The target is the citrate lyase acyl carrier protein from a member of the Spirochaetota, and the binder is an antibody Fv, a heavy-chain variable domain (VH) paired with a light-chain one (VL). Acyl carrier proteins hold the acyl group while their enzyme works on it. The structures and the outcomes below are what a computational model predicts, not what anyone has observed.

Target sequence: MEFIKSEAGSLESSDCLVSVEPSENFILEIVSTVDKQFHELIINDIKSTIEKFKNQHGISELPLKVKIEDRGALSFALKARVMTALSRSIKR

Starting design, VH and VL: VH: QVQLQESGPGLVAPSQSLSITCTVSGFSLTRASVNWVRQPPGKGLEWLGMIRPNGGTSYNSALKSRLSISKDNSKSQVFLKMNSLHTDDTARYYCARKNDWGIDYWGQGTTVTVSS VL: DIVLTQSPASLSASVGETVTITCRASGNIIVNLAWYQQKQGKSPQLLVYYAVLRADGVPSRFSGSGSGTQYSLKINSLQPDDFGSYYCQHHGSRPTFGGGTKLEIK

Predicted complex (target, then binder):
């Protein structure tokens, strides 16, 4: 399976921008404006979404760099942006 | 259940080559990377290299000229070869499974002594 | 390549105490850091990944933190079973380990 560069979402308030690009190794970078007490929850939401995508496509290791720039997205929106960016990264 | 087991020569003379086989079970080599890590007696962990599901390899830059990692997916085996051994290569050698998040399963390791 | 410097190299503490082990990276590793526990004579085991997430089965008294070049592992309410060596590792194309921290329980 081949991947291409993709994006989903925005840097607007209460949203997040997810950027995806091909990488030799999996790299996850998360930058969030919300209080640190919520960071573990945000990371878990992102991890669960990435694992769901991997399961749906039979991928064992993700050869992508995933960057999330969060501006306070609700959990539902965060997961949707991550899934959309990952889906868009699949080369057709 | 995931298991990894190393099998190596035990004692090897300096200047010779080291060959270690890692036999895995409970997962497919097409779905996870296998890493090689060594630990000299009384010392810390040193990453040697890895082989990815697609067969791509990465190596410790200080050791790259002496290392070769390969695998046989159908036999569930990963192979480490190290040339031009020195006494400093005496260590416990581990193979370990990596996923996207870390090294989650380790073999028990095999001790290799480089001595004349 | 990234060099990881762990401190302290060794420490002793009593059961019930809280200890903190640190790992400093020579460059920004973007929270891509894991912690491993190695009990004497045993293989290492993953404790924490992505700097802050506990591996399955790891008690909540273990917690990781940090960002950029500075990372820590905190062990609250030390138990006798927690003694051993602890290693940090960054993830990337050439992942390296820190030098280790030996934790001895008084």
């Amino acid at each position: 399976m081949e991947f291409i560069k993709s994006e989903a979402g925005s840097l607007e308030s209460s949203d997040c921008l997810v950027s995806v690009e091909p990488s030799e190794n999996f790299i996850l970078e998360i930058v969030s404006t919300v209080d640190k007490q919520f960071h573990e929850l945000i990371i878990n939401d992102i991890k669960s979404t990435i694992e769901k995508f991997k399961n749906q496509h039979g991928i064992s290791e993700l050869p992508l760099k995933v960057k999330i720039e969060d501006r306070g997205a609700l959990s539902f929106a965060l997961k949707a942006r991550v899934m959309t960016a990952l889906s868009r990264s699949i080369k057709r | 259940q995931v298991q990894l087991q190393e099998s190596g020569p035990g004692l090897v003379a300096p200047s010779q080559s080291l060959s270690i086989t890692c036999t895995v079970s409970g997962f497919s080599l097409t779905r996870a990377s296998v890493n090689w890590v060594r630990q000299p007696p009384g010392k810390g962990l040193e990453w040697l290299g890895m082989i990815r599901p697609n067969g791509g390899t990465s190596y410790n830059s200080a050791l790259k000229s002496r290392l070769s990692i390969s695998k046989d997916n159908s036999k569930s085996q990963v192979f480490l070869k190290m040339n031009s051994l020195h006494t400093d290569d005496t260590a416990r050698y581990y193979c370990a499974r990596k996923n996207d998040w870390g090294i989650d399963y380790w073999g028990q390791g095999t001790t290799v002594t480089v001595s004349s | 390549d990234i060099v990881l410097t762990q401190s302290p190299a060794s420490l002793s503490a009593s059961v019930g105490e809280t200890v903190t082990i640190t790992c400093r990276a020579s460059g920004n590793i973007i929270v891509n850091l894991a912690w491993y526990q190695q009990k004497q004579g045993k293989s290492p085991q993953l404790l924490v990944y992505y700097a802050v997430l506990r591996a399955d089965g790891v008690p909540s008294r273990f917690s990781g933190s940090g960002s950029g070049t500075q990372y820590s592992l905190k062990i609250n309410s030390l138990q006798p079973d927690d003694f051993g060596s602890y290693y940090c590792q960054h993830h990337g194309s050439r992942p390296t380990f820190g030098g280790g921290t030996k934790l001895e329980i008084k």

Residues are numbered sequentially along each chain, not by an antibody scheme. The prefixes H: and L: mark the binder's heavy and light chains; a residue without a prefix belongs to the target.

In the starting design, the heavy chain covers two target loops, around Glu24 to Phe26 and Gly58 to Leu62. H:Arg31 and H:Ser33 in CDR-H1 hydrogen-bond to Ser60 and Glu61. In CDR-H2, H:Arg52 forms a salt bridge with Glu24 and a hydrogen bond with Asn25, while H:Pro53 rests against Glu61. In CDR-H3, H:Lys98 pairs with Glu61, H:Asp100 pairs with Lys54 and hydrogen-bonds to the backbone of Leu62, and H:Trp101 lies over Phe26, Leu28 and Lys47 and hydrogen-bonds to Glu51. The light chain takes the neighboring strand and helix: L:Ile30 touches Glu29, L:Tyr49 touches Lys47, L:Tyr50 covers Leu28, Ile30 and Ile43, and L:Leu53 also reaches Ile43. The site is thus mixed, with several acidic residues around a few greasy ones.

Trial 1 makes the mutation L:I30Y, in CDR-L1. The mutant ranks better than the starting design and becomes the best design so far. The old isoleucine touches only Glu29. The new tyrosine lies against Glu29, Val31 and Lys67, and the backbone at this position now hydrogen-bonds to the backbone of Ile30. A likely reason for the gain is size: a large aromatic ring can cover more of the strand than isoleucine does.

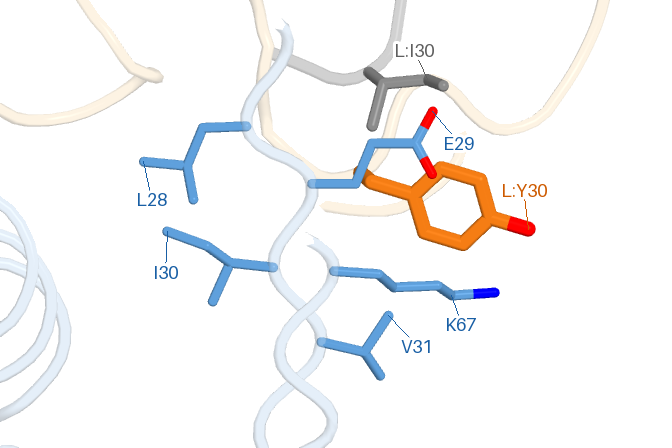
Close-up of L:I30Y, with the old side chain in gray, the new one in orange and target residues Leu28, Glu29, Ile30, Val31 and Lys67 in blue. Here and below, any dashes link polar atoms that lie close in one sampled model; the text goes by what most predictions agree on, which may be fewer bonds.

Trial 2 makes the mutation H:D100E, in CDR-H3. It is predicted to bind more weakly, so the best design so far stays as it was. The contacts themselves hardly explain this. Glutamate keeps the charge, the salt bridge with Lys54, the hydrogen bond to the backbone of Leu62 and the contact with Phe26, and it adds contacts with Lys54 and Glu61. What differs is length, and the longer side chain may simply fit less comfortably here.

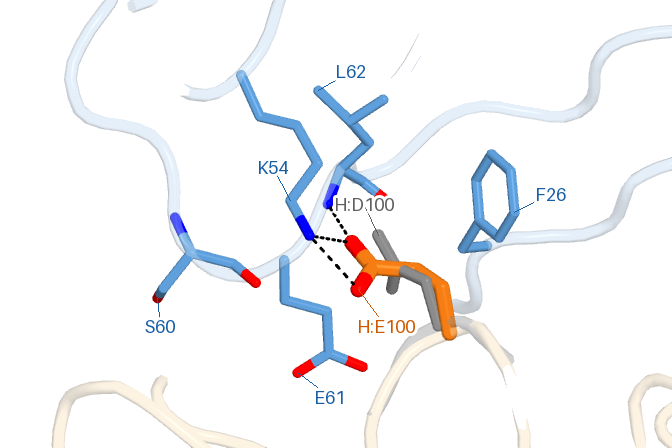
Close-up of H:D100E beside target residues Phe26, Lys54, Ser60, Glu61 and Leu62.

Trial 3 returns to CDR-L1 with L:Y30F, which removes only the hydroxyl of the tyrosine. The model ranks the two about level, and the tyrosine is kept. Phenylalanine still lies against Glu29 and keeps the backbone pairing with Ile30, but it loses the contacts with Val31 and Lys67. Since the ranking hardly moves, the aromatic ring probably matters more here than the hydroxyl or those two outer contacts.

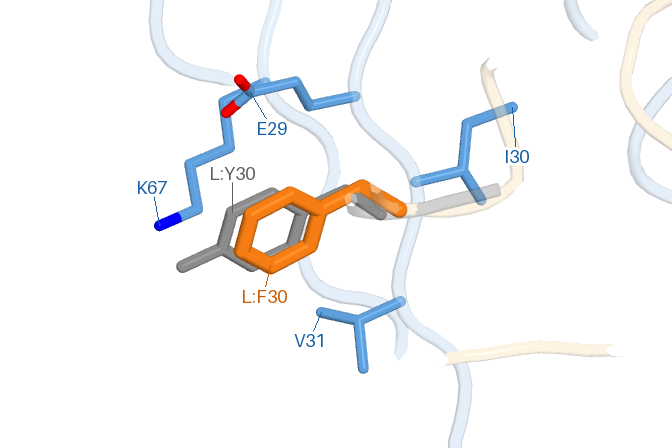
Close-up of L:Y30F beside target residues Glu29, Ile30, Val31 and Lys67.

Trial 4 makes the mutation H:R52A, in CDR-H2. It ranks worse than the best design so far and is set aside. The arginine lies along Glu24 and forms a salt bridge with it; the alanine only grazes that residue. Loss of a positive charge facing an acidic one is the probable cause.

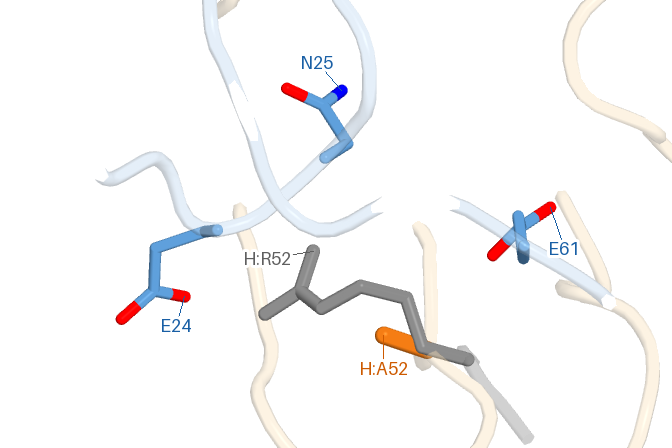
Close-up of H:R52A beside target residues Glu24, Asn25 and Glu61.

Trial 5 makes the mutation H:R31S, in CDR-H1. By the model it is neither more nor less likely to bind, and the best design so far does not change. The arginine side chain rests on Ser60, while the shorter serine makes only slight contact with Ser60 and Glu61. A long, charged side chain seems to earn little at this spot, perhaps because its neighbor Ser60 is small and uncharged.

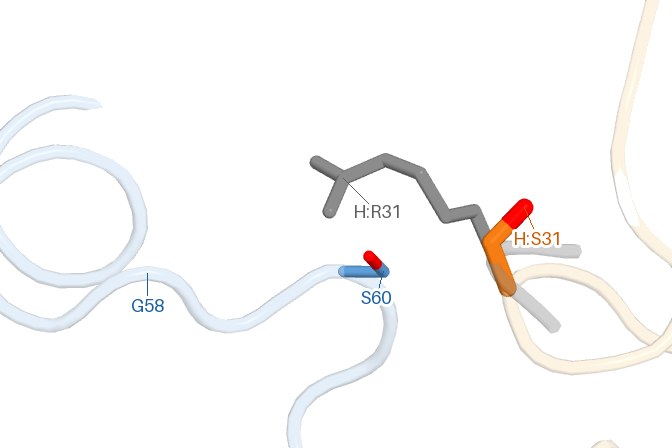
Close-up of H:R31S beside target residues Gly58 and Ser60.

Trial 6 combines two mutations, H:A32S in CDR-H1 and L:P95F in CDR-L3. The pair is expected to enhance affinity, and both mutations are carried forward in the new best design so far. Neither residue does much at the interface directly. H:Ala32 grazes Glu61, and H:Ser32 grazes Ser60 as well; at L:95, neither proline nor phenylalanine holds a lasting contact with the target. The visible gains lie elsewhere: H:Lys98 forms its salt bridge with Glu61, and the backbone of L:Gly92 hydrogen-bonds to Asn25. The contacts do not show which mutation deserves the credit.

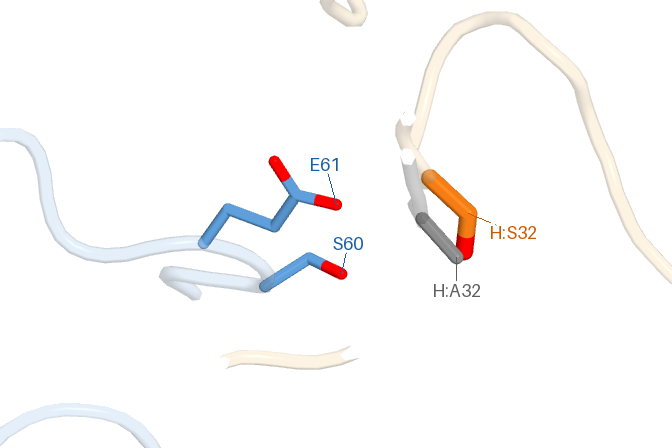
Close-up of H:A32S beside target residues Ser60 and Glu61.

Trial 7 makes the mutation H:M50L, in CDR-H2. It ranks about the same, and the methionine stays. Methionine lies against Asn25, whereas leucine only brushes it. Both are greasy side chains of similar size, and their contact with this polar residue probably adds little in either case.

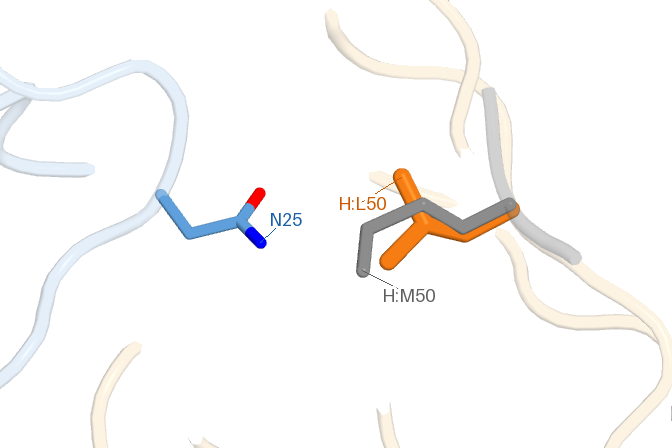
Close-up of H:M50L beside target residue Asn25.

Trial 8 combines H:R52T in CDR-H2 with L:G92L in CDR-L3. The double mutant is less likely to bind, by the model, and is not carried forward. H:Arg52 has a salt bridge with Glu24 and a hydrogen bond with Asn25; threonine keeps only a hydrogen bond, to Glu24. At L:92, the backbone hydrogen bond to Asn25 disappears and leucine leans on Glu29 instead. L:Asn32 gains a hydrogen bond to the backbone of Leu28, but the ranking still falls. Losing the arginine's charge is a plausible part of the cause, in line with H:R52A, though the share due to L:G92L cannot be separated.

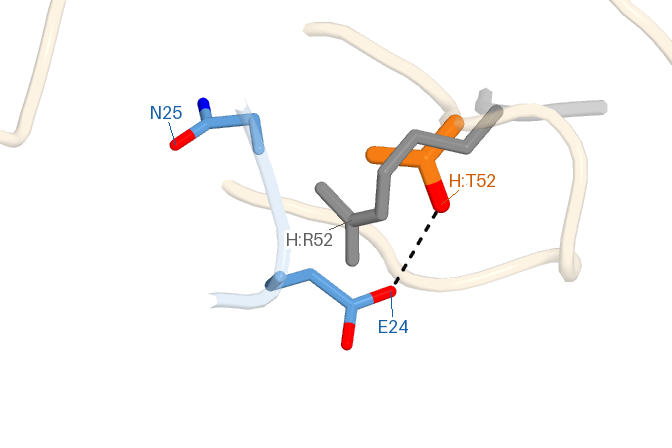
Close-up of H:R52T beside target residues Glu24 and Asn25.

Trial 9 combines H:S33G in CDR-H1 with L:L53Y in CDR-L2. The double mutant ranks far worse, and the best design so far stands. Serine hydrogen-bonds to Glu61 through both its backbone and its side chain; glycine, having no side chain, keeps only the backbone bond. On the light chain, leucine sits against Ile43, while tyrosine turns to Asn44, touching it and hydrogen-bonding to it. A lost polar contact and a lost greasy one may both contribute, but the trial cannot apportion the blame.

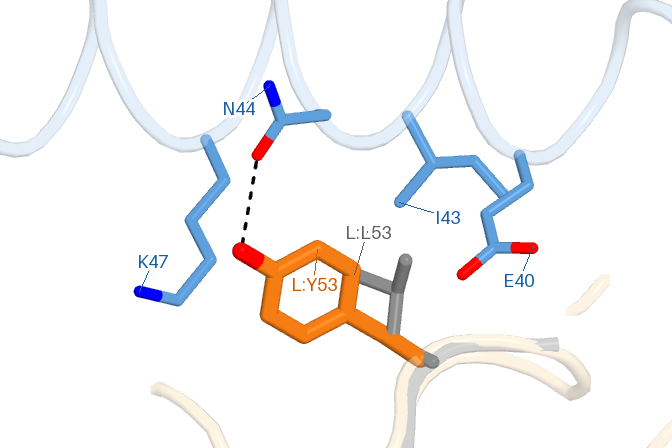
Close-up of L:L53Y beside target residues Glu40, Ile43, Asn44 and Lys47.

Trial 10 makes the mutation L:V52P, in CDR-L2. The prediction is essentially unchanged, and the valine is retained. Valine touches Glu40; proline touches Glu40 and also Ile43. Both side chains are small and nonpolar, so the exchange changes little chemically, and the additional contact brings no visible benefit.

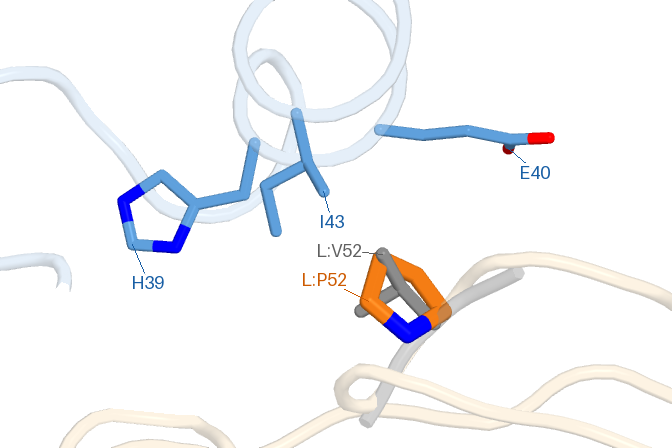
Close-up of L:V52P beside target residues His39, Glu40 and Ile43.

Trial 11 combines H:S32A, which restores the original alanine in CDR-H1, with L:G92V in CDR-L3. The pair is expected to reduce affinity, and neither mutation is kept. H:Ala32 again grazes only Glu61. Valine at L:92 loses the backbone hydrogen bond to Asn25 and gains no more than slight contact with Ile27 and Glu29. The salt bridge between H:Lys98 and Glu61 goes too, while L:Asn32 gains a hydrogen bond to the backbone of Leu28. The lost polar contacts with Asn25 and Glu61 may account for the drop, but either mutation could be behind it.

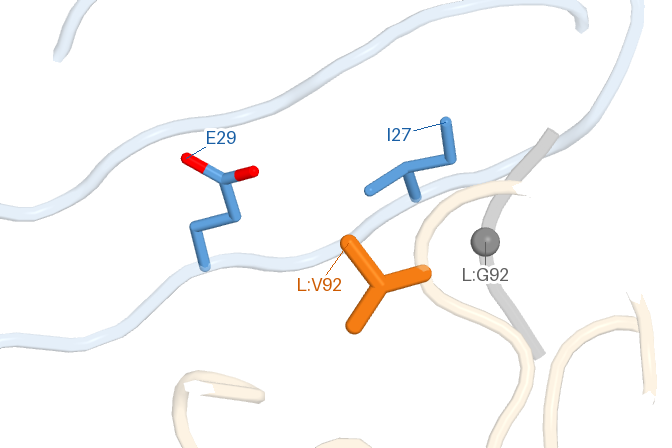
Close-up of L:G92V beside target residues Ile27 and Glu29.

Trial 12 combines H:R31F in CDR-H1 with H:D100V in CDR-H3. This design is predicted to bind much more weakly, and the best design so far remains in place. H:Phe31 still rests on Ser60 but loses the backbone hydrogen bond to it. H:Val100 touches Phe26 and Lys54, yet it has no charge to pair with Lys54 and cannot make the side-chain hydrogen bond to the backbone of Leu62. Nearby, H:Lys98 loses its salt bridge with Glu61, and H:Trp101 loses its contacts with Phe26 and Leu28. Swapping an acid for a greasy side chain beside a lysine is a reasonable suspect, though this trial alone does not isolate it.

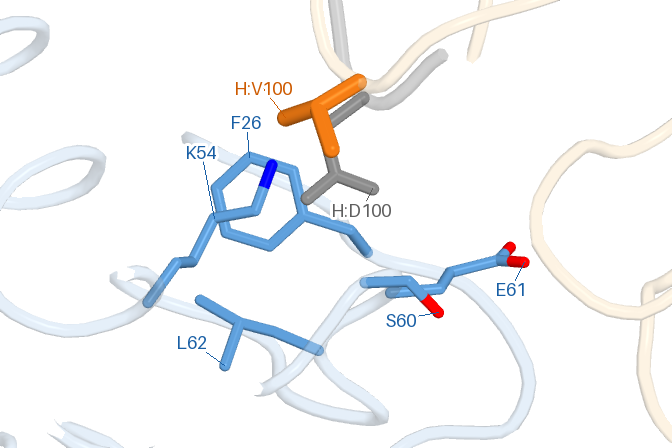
Close-up of H:D100V beside target residues Phe26, Lys54, Ser60, Glu61 and Leu62.

Trial 13 makes the mutation H:S33Y, in CDR-H1. The mutant ranks worse, so the serine remains. Tyrosine touches Asn25 and Glu61 and hydrogen-bonds to the backbone of Phe26, but both of the serine's hydrogen bonds to Glu61 are gone. Around it, the salt bridge between H:Lys98 and Glu61 is lost, while the backbone of H:Asp100 gains a hydrogen bond to Glu61 and L:Asn32 gains one to the backbone of Leu28. The bulk of tyrosine probably disturbs a spot that suits a small polar residue.

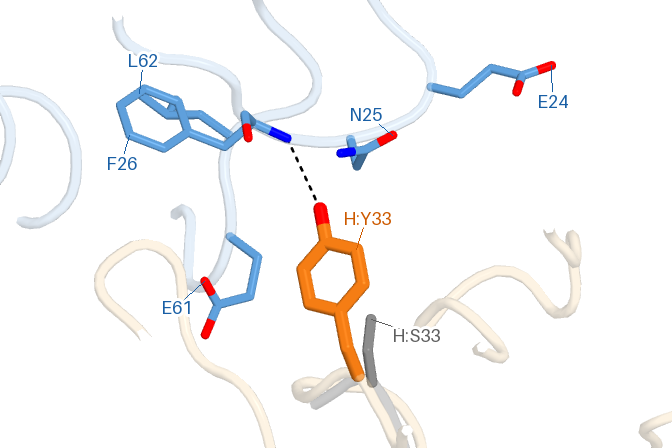
Close-up of H:S33Y beside target residues Glu24, Asn25, Phe26, Glu61 and Leu62.

Trial 14 combines H:R31F in CDR-H1 with L:Y50H in CDR-L2. It comes out about even with the best design so far, which is left as it was. H:Phe31 keeps both the contact with Ser60 and the backbone hydrogen bond to it. L:Tyr50 touches Leu28; histidine does too, and adds a hydrogen bond to that residue's backbone. Both replacements are aromatic and preserve the existing contacts, which may be why so little changes. The result also makes H:R31F a less likely culprit in the steep fall seen with H:D100V.

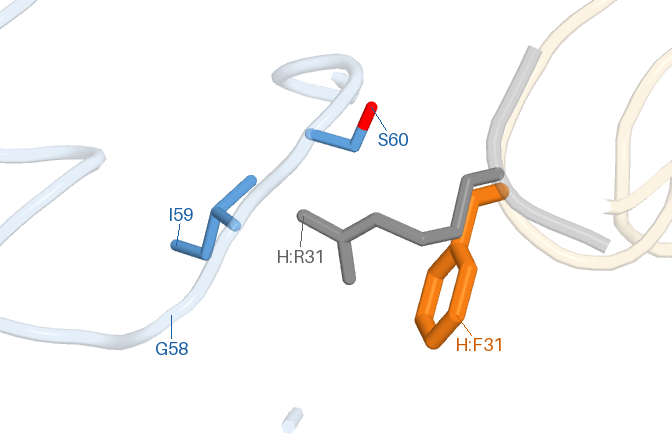
Close-up of H:R31F beside target residues Gly58, Ile59 and Ser60.

Trial 15 combines H:R31K in CDR-H1 with L:Y30E in CDR-L1. The double mutant is predicted to bind more weakly and is not adopted. H:Lys31 keeps the positive charge and both contacts with Ser60. L:Glu30 still touches Glu29 and Val31, but the backbone pairing with Ile30 is lost and two negative charges now sit close together. Repulsion between L:Glu30 and Glu29 is the likelier explanation, though the mutations were not tried apart.

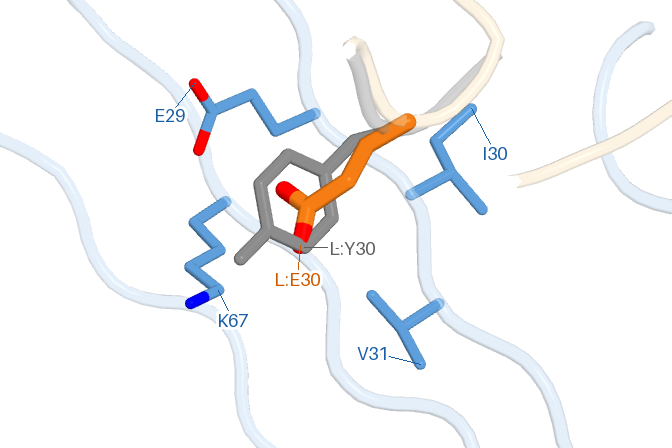
Close-up of L:Y30E beside target residues Glu29, Ile30, Val31 and Lys67.

The best design overall is therefore the one reached in trial 6, which carries L:I30Y, H:A32S and L:P95F. It ranks far better than the starting design, by the model.

Final design, VH and VL: VH: QVQLQESGPGLVAPSQSLSITCTVSGFSLTRSSVNWVRQPPGKGLEWLGMIRPNGGTSYNSALKSRLSISKDNSKSQVFLKMNSLHTDDTARYYCARKNDWGIDYWGQGTTVTVSS VL: DIVLTQSPASLSASVGETVTITCRASGNIYVNLAWYQQKQGKSPQLLVYYAVLRADGVPSRFSGSGSGTQYSLKINSLQPDDFGSYYCQHHGSRFTFGGGTKLEIK

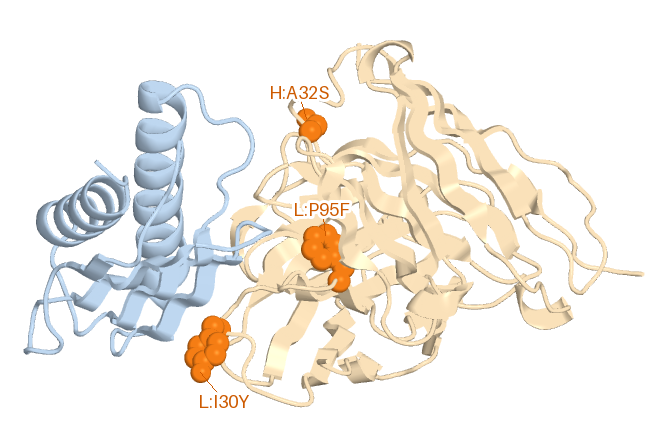
The whole final complex, with the target in pale blue, the binder in pale orange and the side chains that differ from the start as orange spheres.

What this target wants, as far as the predictions go, is a binder that answers its acidic patches with well-placed polar and positive groups and covers its exposed strand with an aromatic ring. At H:52 the predictions favor arginine, facing Glu24: alanine alone ranks worse, as does threonine alongside a second mutation. At H:100 they favor aspartate, facing Lys54 and the backbone of Leu62. Glutamate ranks worse despite its matching charge, and valine appears in a design that falls far, so both charge and length seem to count. At H:33 they favor a small side chain with a hydroxyl, near Glu61. Tyrosine ranks worse, and glycine ranks far worse in company with L:L53Y.

At L:30 the predictions favor an aromatic residue, tyrosine or phenylalanine, over isoleucine; a negative charge beside Glu29 looks unwise, though glutamate was tried only with H:R31K. Glycine at L:92 appears worth keeping for its backbone hydrogen bond to Asn25, since leucine and valine both lose it, but each came with another mutation. The same doubt covers H:Ser32 and L:Phe95, which are favored as a pair and not individually explained. H:Lys98 and H:Trp101 make prominent contacts with Glu61 and with Phe26, Leu28 and Glu51, but neither was mutated, so their importance is inferred from the model's structures alone.

Other positions look forgiving. H:31 accepts serine, and apparently phenylalanine; H:50 accepts leucine; L:52 accepts proline; and L:50 seems to accept histidine. These are sensible places to adjust other properties of the binder. The changes to avoid are those that remove the charge at H:52 or H:100, crowd H:33, or place an acid next to Glu29.